# Redesigning a minibinder against a DUF2203 protein

The target is a DUF2203 domain-containing protein from Pseudobdellovibrionaceae.

Target sequence: MHSFVHIEDRKIFSLAEAQRILPIIQKITEKAQKETQVLVQQLELIQQVDAQRSKVLEIRIDEIMNQWRGQISRLGGIPQGVWVVDFDHGNGLYCWKYPEMNIYCEHGYQDGFTGRRYLKTPTA

Starting binder sequence: MISIERLARLFLREYKFFKKKSGGGMSMDEFLDIFLEQILYGRSKKILKKIKKKMKKKIKKIK

Modelled complex:
């Protein structure tokens, strides 16, 4: 159900607003991505010899993903899986994926990631 | 390489959360592509494609 046209808590972004917050989004996401990479590497080293520690590392990866979703949501972004963030602009969603340097794309509310297309205004 | 079983578990938890929030668009197949690209960051597309095939088989076995 998506019929709630008036959602009081949902942040609506202009492109300029999304671009202003993007450095924070990038920093939070880079930290989560880097920590996850370390844990994946540790799992590769130990998973055949230490089953208990491997379970702990896997749980920690899941915790990082959950924490990332919460951080993005509190800033008004919409986390769409690691490591994609959408920003509602009232007529669709600006879309950012780690490690893109800017917000280059948007898509409709029903289009998902593969329906995204480049913005026609490269600067805000 | 992290085991296929662990990747599948992590993926299914992420995908379950995504499905609850999403009203459209991205298929499981597309979501899996992005998940692998991001979790196994830096691996070639060819390697990720092979891993994706193994994951799809494992996911079917996790009933």
């Amino acid at each position: 159900m998506h019929s709630f046209v008036h959602i009081e808590d949902r942040k609506i972004f202009s492109l300029a607003e999304a671009q202003r917050i993007l450095p924070i989004i990038q920093k939070i996401t880079e930290k989560a991505q880097k920590e996850t990479q370390v844990l994946v590497q540790q799992l590769e080293l130990i998973q055949q010899v230490d089953a208990q520690r491997s379970k702990v590392l896997e749980i920690r990866i899941d915790e990082i993903m959950n924490q990332w979703r919460g951080q993005i949501s509190r800033l008004g972004g919409i986390p769409q899986g690691v490591w994609v963030v959408d920003f509602d602009h009232g007529n669709g969603l600006y879309c950012w994926k780690y490690p893109e340097m800017n917000i280059y794309c948007e898509h409709g509310y029903q289009d998902g990631f593969t329906g995204r297309r480049y913005l026609k205004t490269p600067t805000a | 390489m992290i085991s296929i079983e662990r990747l599948a578990r992590l993926f299914l938890r992420e995908y379950k959360f995504f499905k609850k929030k999403s009203g459209g668009g991205m298929s499981m197949d597309e979501f899996l592509d992005i998940f692998l690209e991001q979790i196994l960051y830096g691996r070639s597309k060819k390697i990720l494609k092979k891993i994706k095939k193994k994951m799809k088989k494992k996911i079917k076995k996790i009933k």

All structures and binding outcomes below are computed, not measured experimentally.

## 1. Variant E14Q+F18N+I34S

With E14Q+F18N+I34S, predicted target binding is enhanced, and this variant becomes the reference. In the binder's first helix, Gln14 trades a salt bridge to target Arg69 for hydrogen bonds to Arg69 and Asp62. Asn18 bonds to the backbone of target Gln80, which the phenylalanine only grazed. In the second helix, Ser34 leaves target Phe113 and bonds to the Val82 backbone. Small polar side chains plausibly suit these exposed backbone groups, though the replacements share the credit.

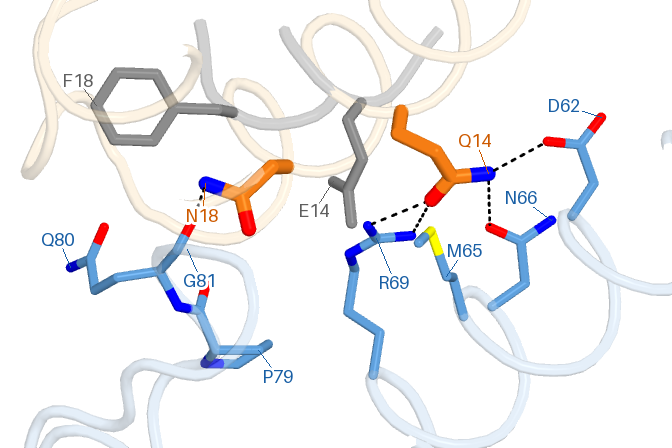
E14Q and F18N near target Asp62, Arg69 and Gln80, with old side chains gray, new ones orange and target residues blue. Here and below, any dashes link polar atoms that lie close in one sampled model; the text counts only contacts that most of the models share.

## 2. Variant M1Q+N18D+E30Y

The modelled grip of M1Q+N18D+E30Y on the target loosens, so the reference stays. At the binder's N-terminus, Gln1 keeps the backbone hydrogen bond to target Gln47. Asp18 gains a salt bridge to target Arg69 but abandons Gln80. In the second helix, Tyr30 still touches target Phe113 but loses the glutamate's hydrogen bonds to Thr114. The new charge pair may not repay these losses.

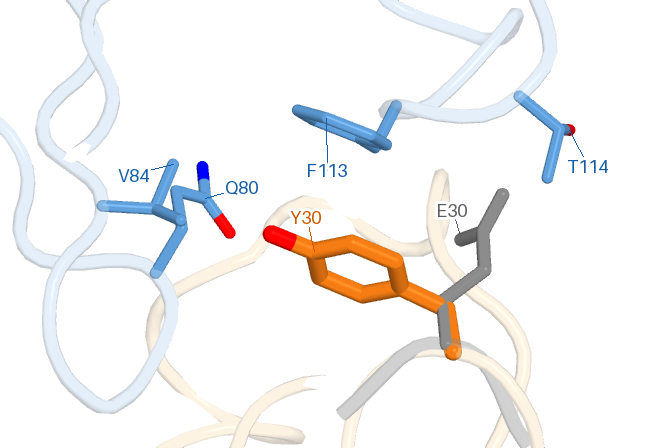
E30Y beside target Phe113 and Thr114.

## 3. Variant S3T+N18W+E30T+I39N

For this binder, S3T+N18W+E30T+I39N is predicted to hinder binding severely, and it is dropped. No reliable complex emerges, so the new contacts are unknown. Tryptophan may be too bulky where binder Asn18 met the target's Gln80 backbone, and Asn39 puts a polar group where the second helix covered target Val40 and Met65.

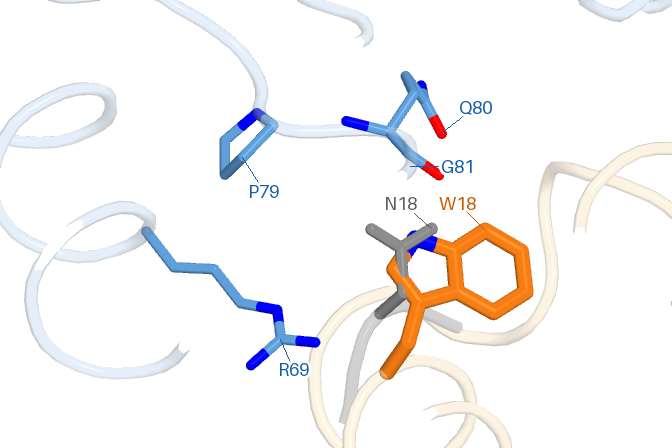
N18W near target Arg69 and Gln80.

## 4. Variant L10N+F17D+N18Y+G25Y

L10N+F17D+N18Y+G25Y renders the binder far less potent in predicted binding, and the reference stands. In the first helix, Asn10 loses leucine's nonpolar contact with target Ile61, Asp17 leaves target Asn66 to pair with Arg69, and Tyr18 no longer bonds to the target's Gln80 backbone. In the following loop, Tyr25 hydrogen-bonds to target Asp86 and His107 but forfeits glycine's backbone bond to Phe113. New polar contacts alone are no guarantee of a better interface.

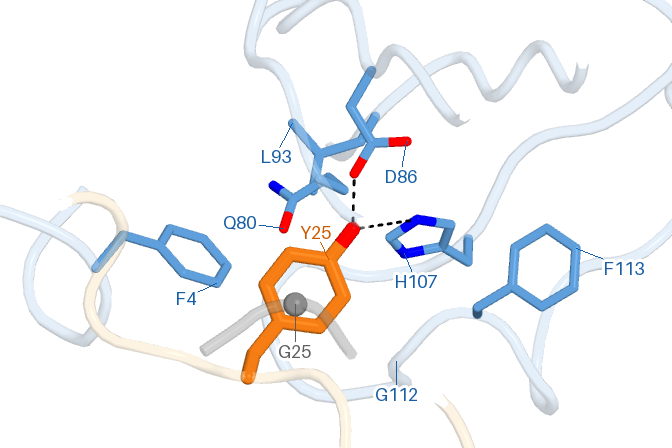
G25Y among target Gln80, Asp86, His107 and Phe113.

## 5. Variant I2V+L10M+Q38A

With I2V+L10M+Q38A, predicted target binding is preserved, and the reference is unchanged. Near the N-terminus, Val2 keeps target Leu43 but lets go of Val40. Met10 holds target Ile61 and adds Glu58. In the second helix, Ala38 loses the side-chain hydrogen bond to target Gln33, yet retains its backbone bonds to Gln33 and Gln37 and its fit against Val82 and Trp83. The long glutamine therefore seems dispensable.

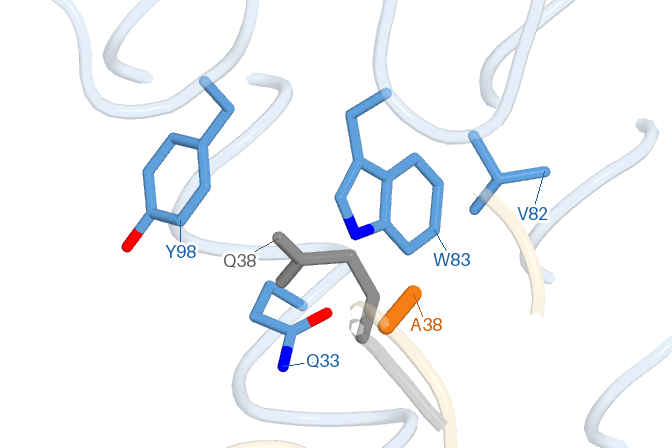
Q38A beside target Gln33, Val82 and Trp83.

## 6. Variant I2V+F17I+Q38A+I39M

The modelled grip of I2V+F17I+Q38A+I39M tightens, making it the new reference. Binder Val2 and Ala38 behave as in variant 5. Ile17 rests against target Arg69 instead of Asn66. Met39 keeps target Val40 and exchanges Met65 for Ile61, while binder Phe35 now covers Met65. Flexible methionine may fit this nonpolar patch better than branched isoleucine. The comparison with variant 5 points toward F17I, I39M or both, without separating them.

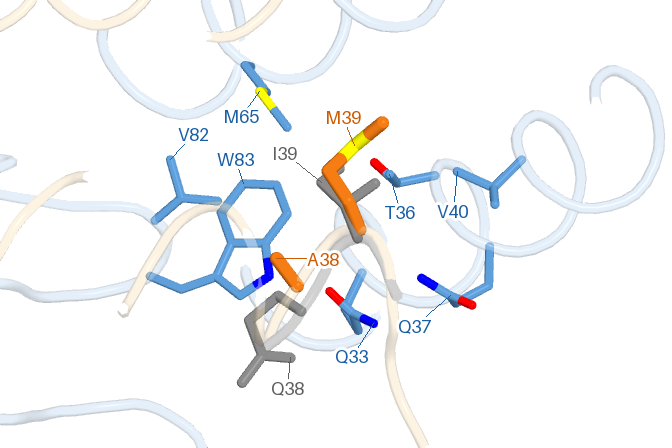
Q38A and I39M near target Gln37, Val40, Met65 and Trp83.

## 7. Variant L10Y+F31L+S34I+M39Y

For this binder, L10Y+F31L+S34I+M39Y is expected to hinder binding greatly, and it is set aside. The model finds no trustworthy arrangement of the pair. Binder positions 10 and 39 both faced target Ile61, so two tyrosines could crowd it. In the second helix, Leu31 removes the ring that lay against target Gly81 and Val82, and Ile34 cannot make serine's side-chain hydrogen bond.

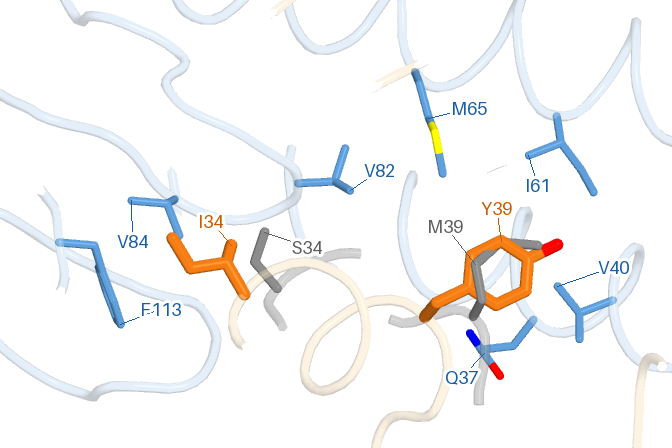
M39Y and S34I near target Val40, Ile61 and Val82.

## 8. Variant S22P+M26Q+E30P+Y41N

S22P+M26Q+E30P+Y41N renders the binder less potent in predicted binding and is not kept. Late in the first helix, Pro22 loses serine's hydrogen bond to target Gln80. Loop residue Gln26 retains Gln80 but gives up methionine's contacts with target Gly81, Val84 and Phe113. Pro30 touches target Thr114 without hydrogen bonding, and loop residue Asn41 scarcely reaches target Gln33 and Gln37. The prolines may also strain their helices.

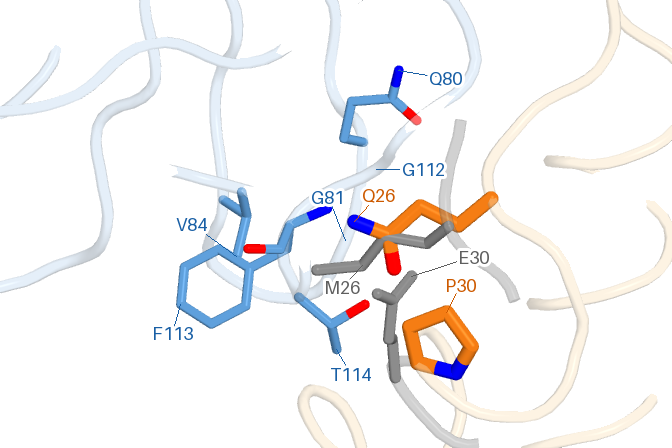
M26Q and E30P near target Gln80, Val84, Phe113 and Thr114.

## 9. Variant V2I+Q14Y+I17F+F35K

With V2I+Q14Y+I17F+F35K, predicted target binding is sharply diminished, and the reference holds. No dependable complex is obtained. Binder Ile2 and Phe17 were present in earlier designs that docked well, so suspicion falls on the others. Tyr14 may disrupt glutamine's hydrogen bonds to target Asp62, Asn66 and Arg69, while Lys35 puts a charge where phenylalanine covered target Met65.

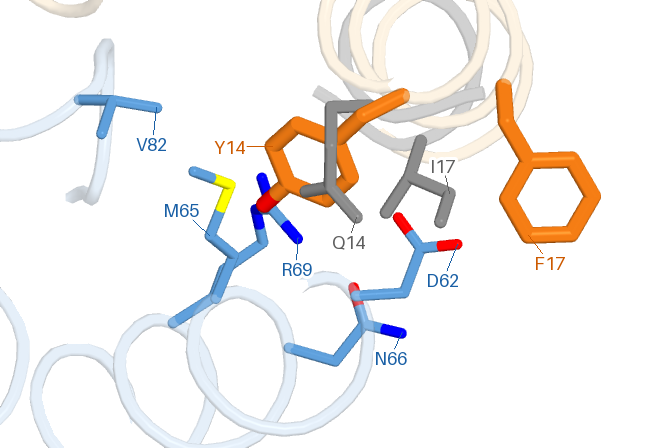
Q14Y and I17F near target Asp62, Asn66 and Arg69, with the variant laid onto the earlier design's pose.

## 10. Variant S3T+G25I+I59V

The modelled grip of S3T+G25I+I59V neither tightens nor loosens, leaving the reference in place. Thr3 keeps the hydrogen bond to target Gln47, which uses the binder's backbone and so should tolerate a similar side chain. Loop residue Ile25 adds contact with target Gln80, without evident benefit. Position 59, in the third helix, stays clear of the target.

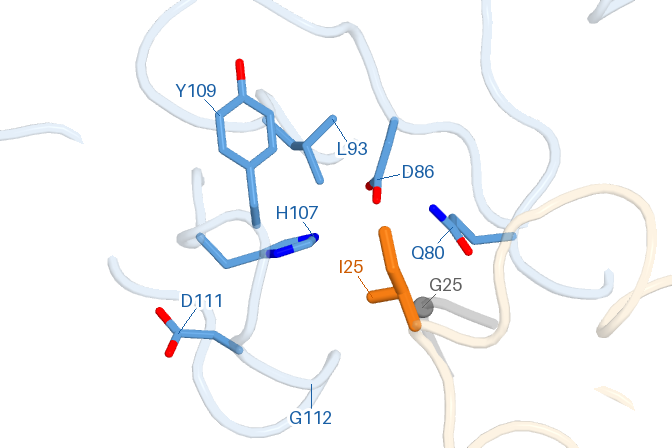
G25I near target Gln80, His107 and Gly112.

## 11. Variant L10M+Y15F+K21Q

For this binder, L10M+Y15F+K21Q is predicted to be binding-neutral and is not adopted. All three replacements lie in the first helix. Met10 covers target Glu58 and Ile61 as leucine did, and position 15 has no lasting target contact with either ring. Gln21 mostly withdraws from target Arg69, suggesting that the lysine's contact contributes little.

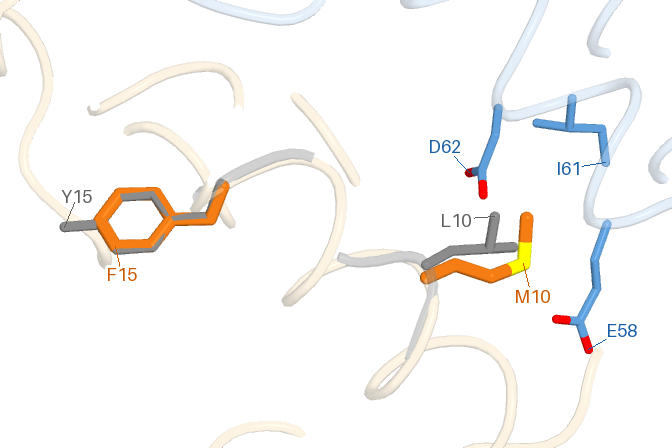
L10M and Y15F, with target Glu58, Ile61 and Asp62.

## 12. Variant S3T+L10M+G25I

S3T+L10M+G25I renders the binder neither more nor less potent in predicted binding, so the reference remains. Binder Thr3, Met10 and Ile25 repeat their contacts with target Gln47, Glu58 and Ile61, and Gln80, respectively. Replacements from separate neutral variants yield no gain when combined here.

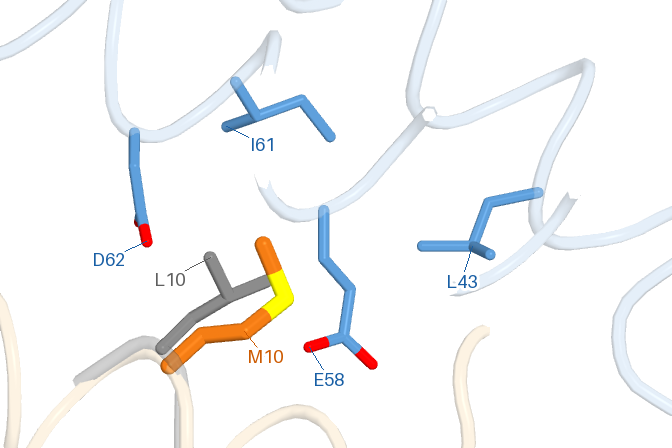
L10M near target Leu43, Glu58 and Ile61.

## 13. Variant S3N+E30F+S34A+M39P

With S3N+E30F+S34A+M39P, predicted target binding is greatly diminished, and the variant is discarded. Its placement on the target is too uncertain to read contacts from. Binder Phe30 and Ala34 lack the groups that hydrogen-bonded to target Thr114 and Val82. Pro39 may both distort the second helix and uncover target Val40 and Ile61.

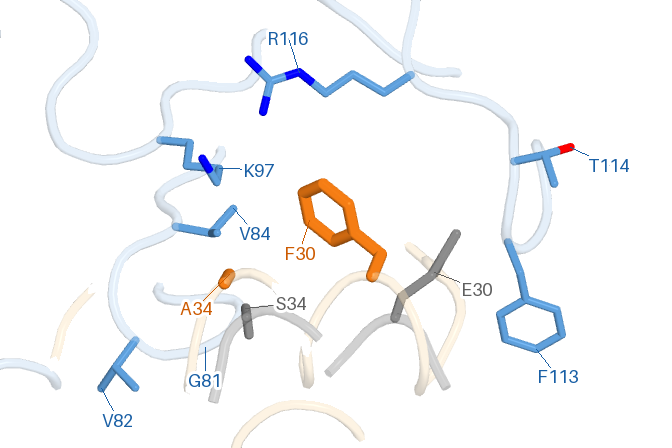
E30F and S34A near target Val82, Phe113 and Thr114.

## 14. Variant R9Q+E30T+F31I+A38P

The modelled grip of R9Q+E30T+F31I+A38P loosens markedly, and the reference is retained. In the first helix, Gln9 loses the salt bridge to target Glu58, as does the unchanged binder Arg13. Thr30 falls away from target Phe113 and Thr114, and Ile31 keeps target Gly81 but loses Val82. Pro38 moves from target Val82 and Trp83 toward Gln33 and Tyr98. Losses across both helices probably add up.

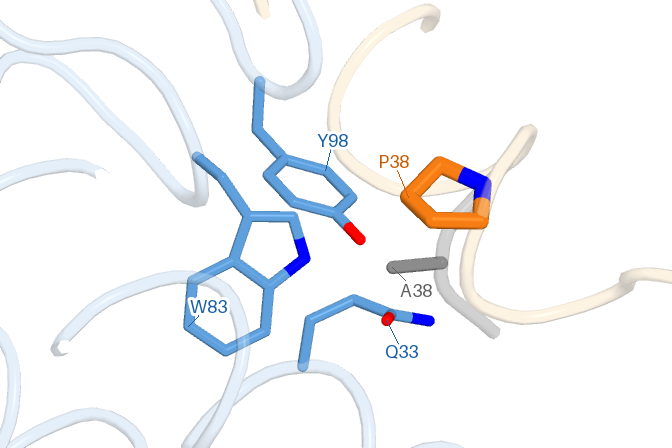
A38P near target Gln33, Trp83 and Tyr98, with the old binder laid onto the new pose.

## 15. Variant R6I+Q14S+K21E

For this binder, R6I+Q14S+K21E is computed to be binding-neutral and is not carried forward. Along the first helix, Ile6 loses the salt bridge to target Glu58 but still lies against it and Leu43. Ser14 keeps target Met65 and the hydrogen bond to Arg69, releasing Asp62 and Asn66. Glu21 hardly engages target Arg69 despite their opposite charges. Binder Arg9 and Arg13 still pair with Glu58, which may make Arg6's charge redundant.

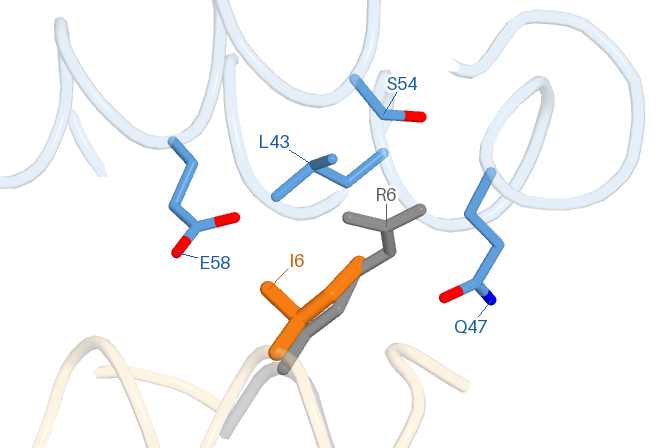
R6I beside target Leu43, Gln47 and Glu58.

## 16. Variant M1K+I17E+E37L+Y41F

M1K+I17E+E37L+Y41F renders the binder less potent in predicted binding, so the reference stays. Lys1 preserves the backbone bond to target Gln47. Glu17 only brushes target Arg69, where isoleucine made firm contact. In the second helix, Leu37 cannot keep the salt bridge to target Lys97, and Phe41 holds target Gln37 but loses Gln33. Any of these losses could contribute.

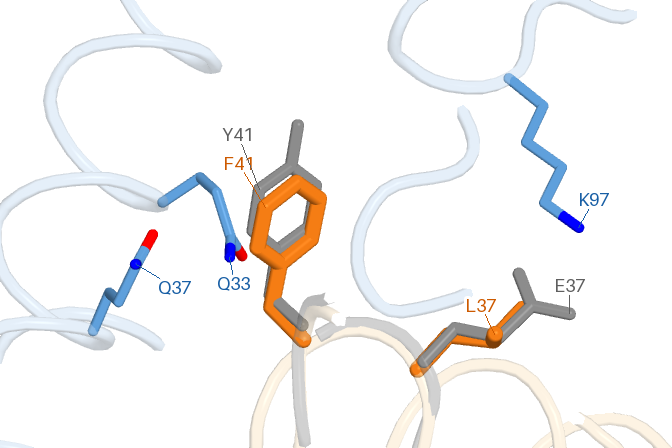
Y41F and E37L near target Gln33, Gln37 and Lys97.

## 17. Variant M39F+Y41D+R43F

With M39F+Y41D+R43F, predicted target binding is diminished, and the variant is left behind. Phe39 spreads over target Thr36, Val40, Ile61 and Met65, but loses the backbone bond to Gln37, and binder Phe35 comes off Met65. In the next loop, Asp41 has little contact with the target, and Phe43 forfeits the salt bridge to target Glu44. The larger ring at 39 may simply displace its neighbour.

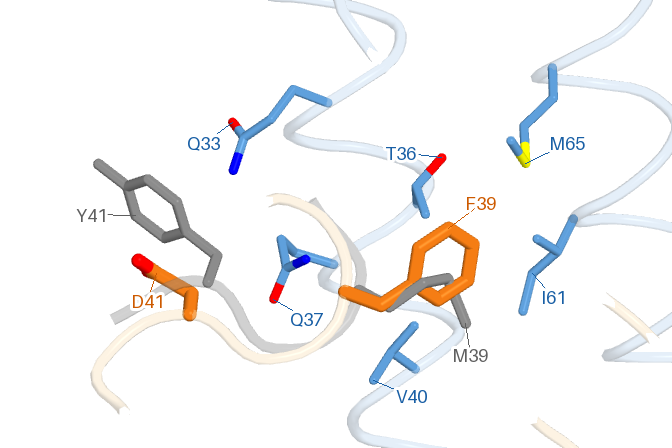
M39F and Y41D near target Gln37, Val40, Ile61 and Met65.

## 18. Variant S3N+R9E+N18S+E30Y

The modelled grip of S3N+R9E+N18S+E30Y loosens, and it is not adopted. Binder Asn3 and Ser18 keep the hydrogen bonds to target Gln47 and the Gln80 backbone. Glu9 likely repels target Glu58, and both its salt bridge and that of binder Arg13 disappear. Tyr30 lies against target Val84 and Phe113 but, as in variant 2, loses the bonds to Thr114.

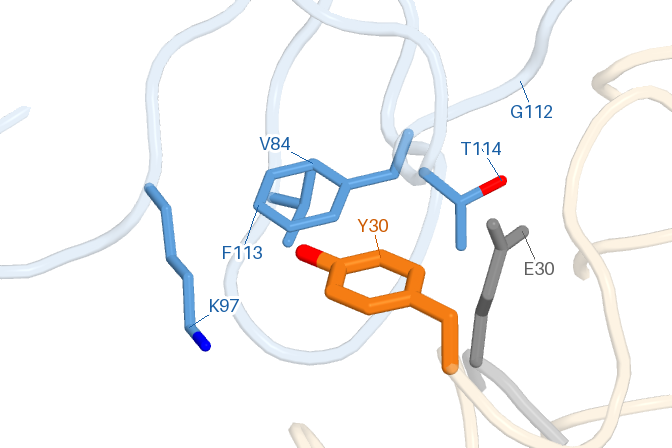
E30Y near target Val84, Phe113 and Thr114.

## What this target wants from a binder

The best predicted design is variant 6, which differs from the start by I2V+E14Q+F17I+F18N+I34S+Q38A+I39M.

Final binder sequence: MVSIERLARLFLRQYKINKKKSGGGMSMDEFLDSFLEAMLYGRSKKILKKIKKKMKKKIKKIK

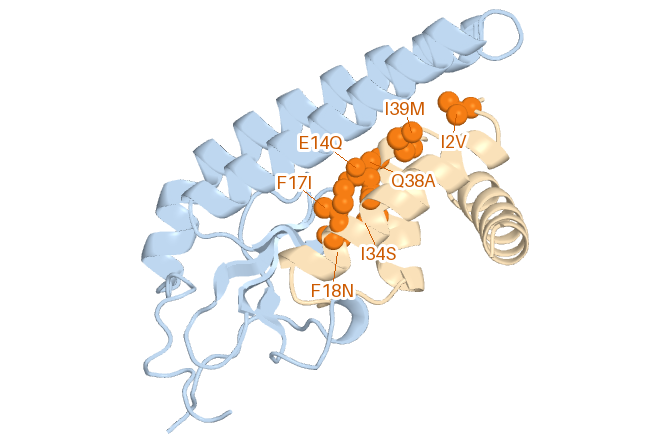
The whole final complex, with the target pale blue, the binder pale orange and side chains that differ from the start as orange spheres.

Because replacements always came in groups, the preferences at single positions are inferences.

The predictions favor a nonpolar centre over target Val40, Ile61 and Met65, supplied by leucine or methionine at binder position 10, Phe35 and Met39. Binder Met26, Phe31 and Ala38 extend this cover over target Gly81 to Val84, and Ile17 lies against target Arg69.

Around that centre, they favor small or medium polar side chains: binder Gln14 or Ser14 toward target Arg69, and Asn18 and Ser34 toward the backbone of target Gln80 and Val82. They also favor keeping binder Arg9 and Arg13 by target Glu58 and Asp62, Glu37 by target Lys97, Arg43 by target Glu44, and Tyr41 by target Gln33 and Gln37. Binder Glu30 bonds to target Phe113 and Thr114, and every variant replacing it is predicted to bind less well. Binder positions 3, 6, 15, 21 and 59 appear more forgiving.

The predictions argue against prolines in the contacting helices, polar or charged residues in the nonpolar centre, aromatic bulk at binder positions 10, 14, 18 and 39, and acids at 17 or 18, even when they pair with target Arg69.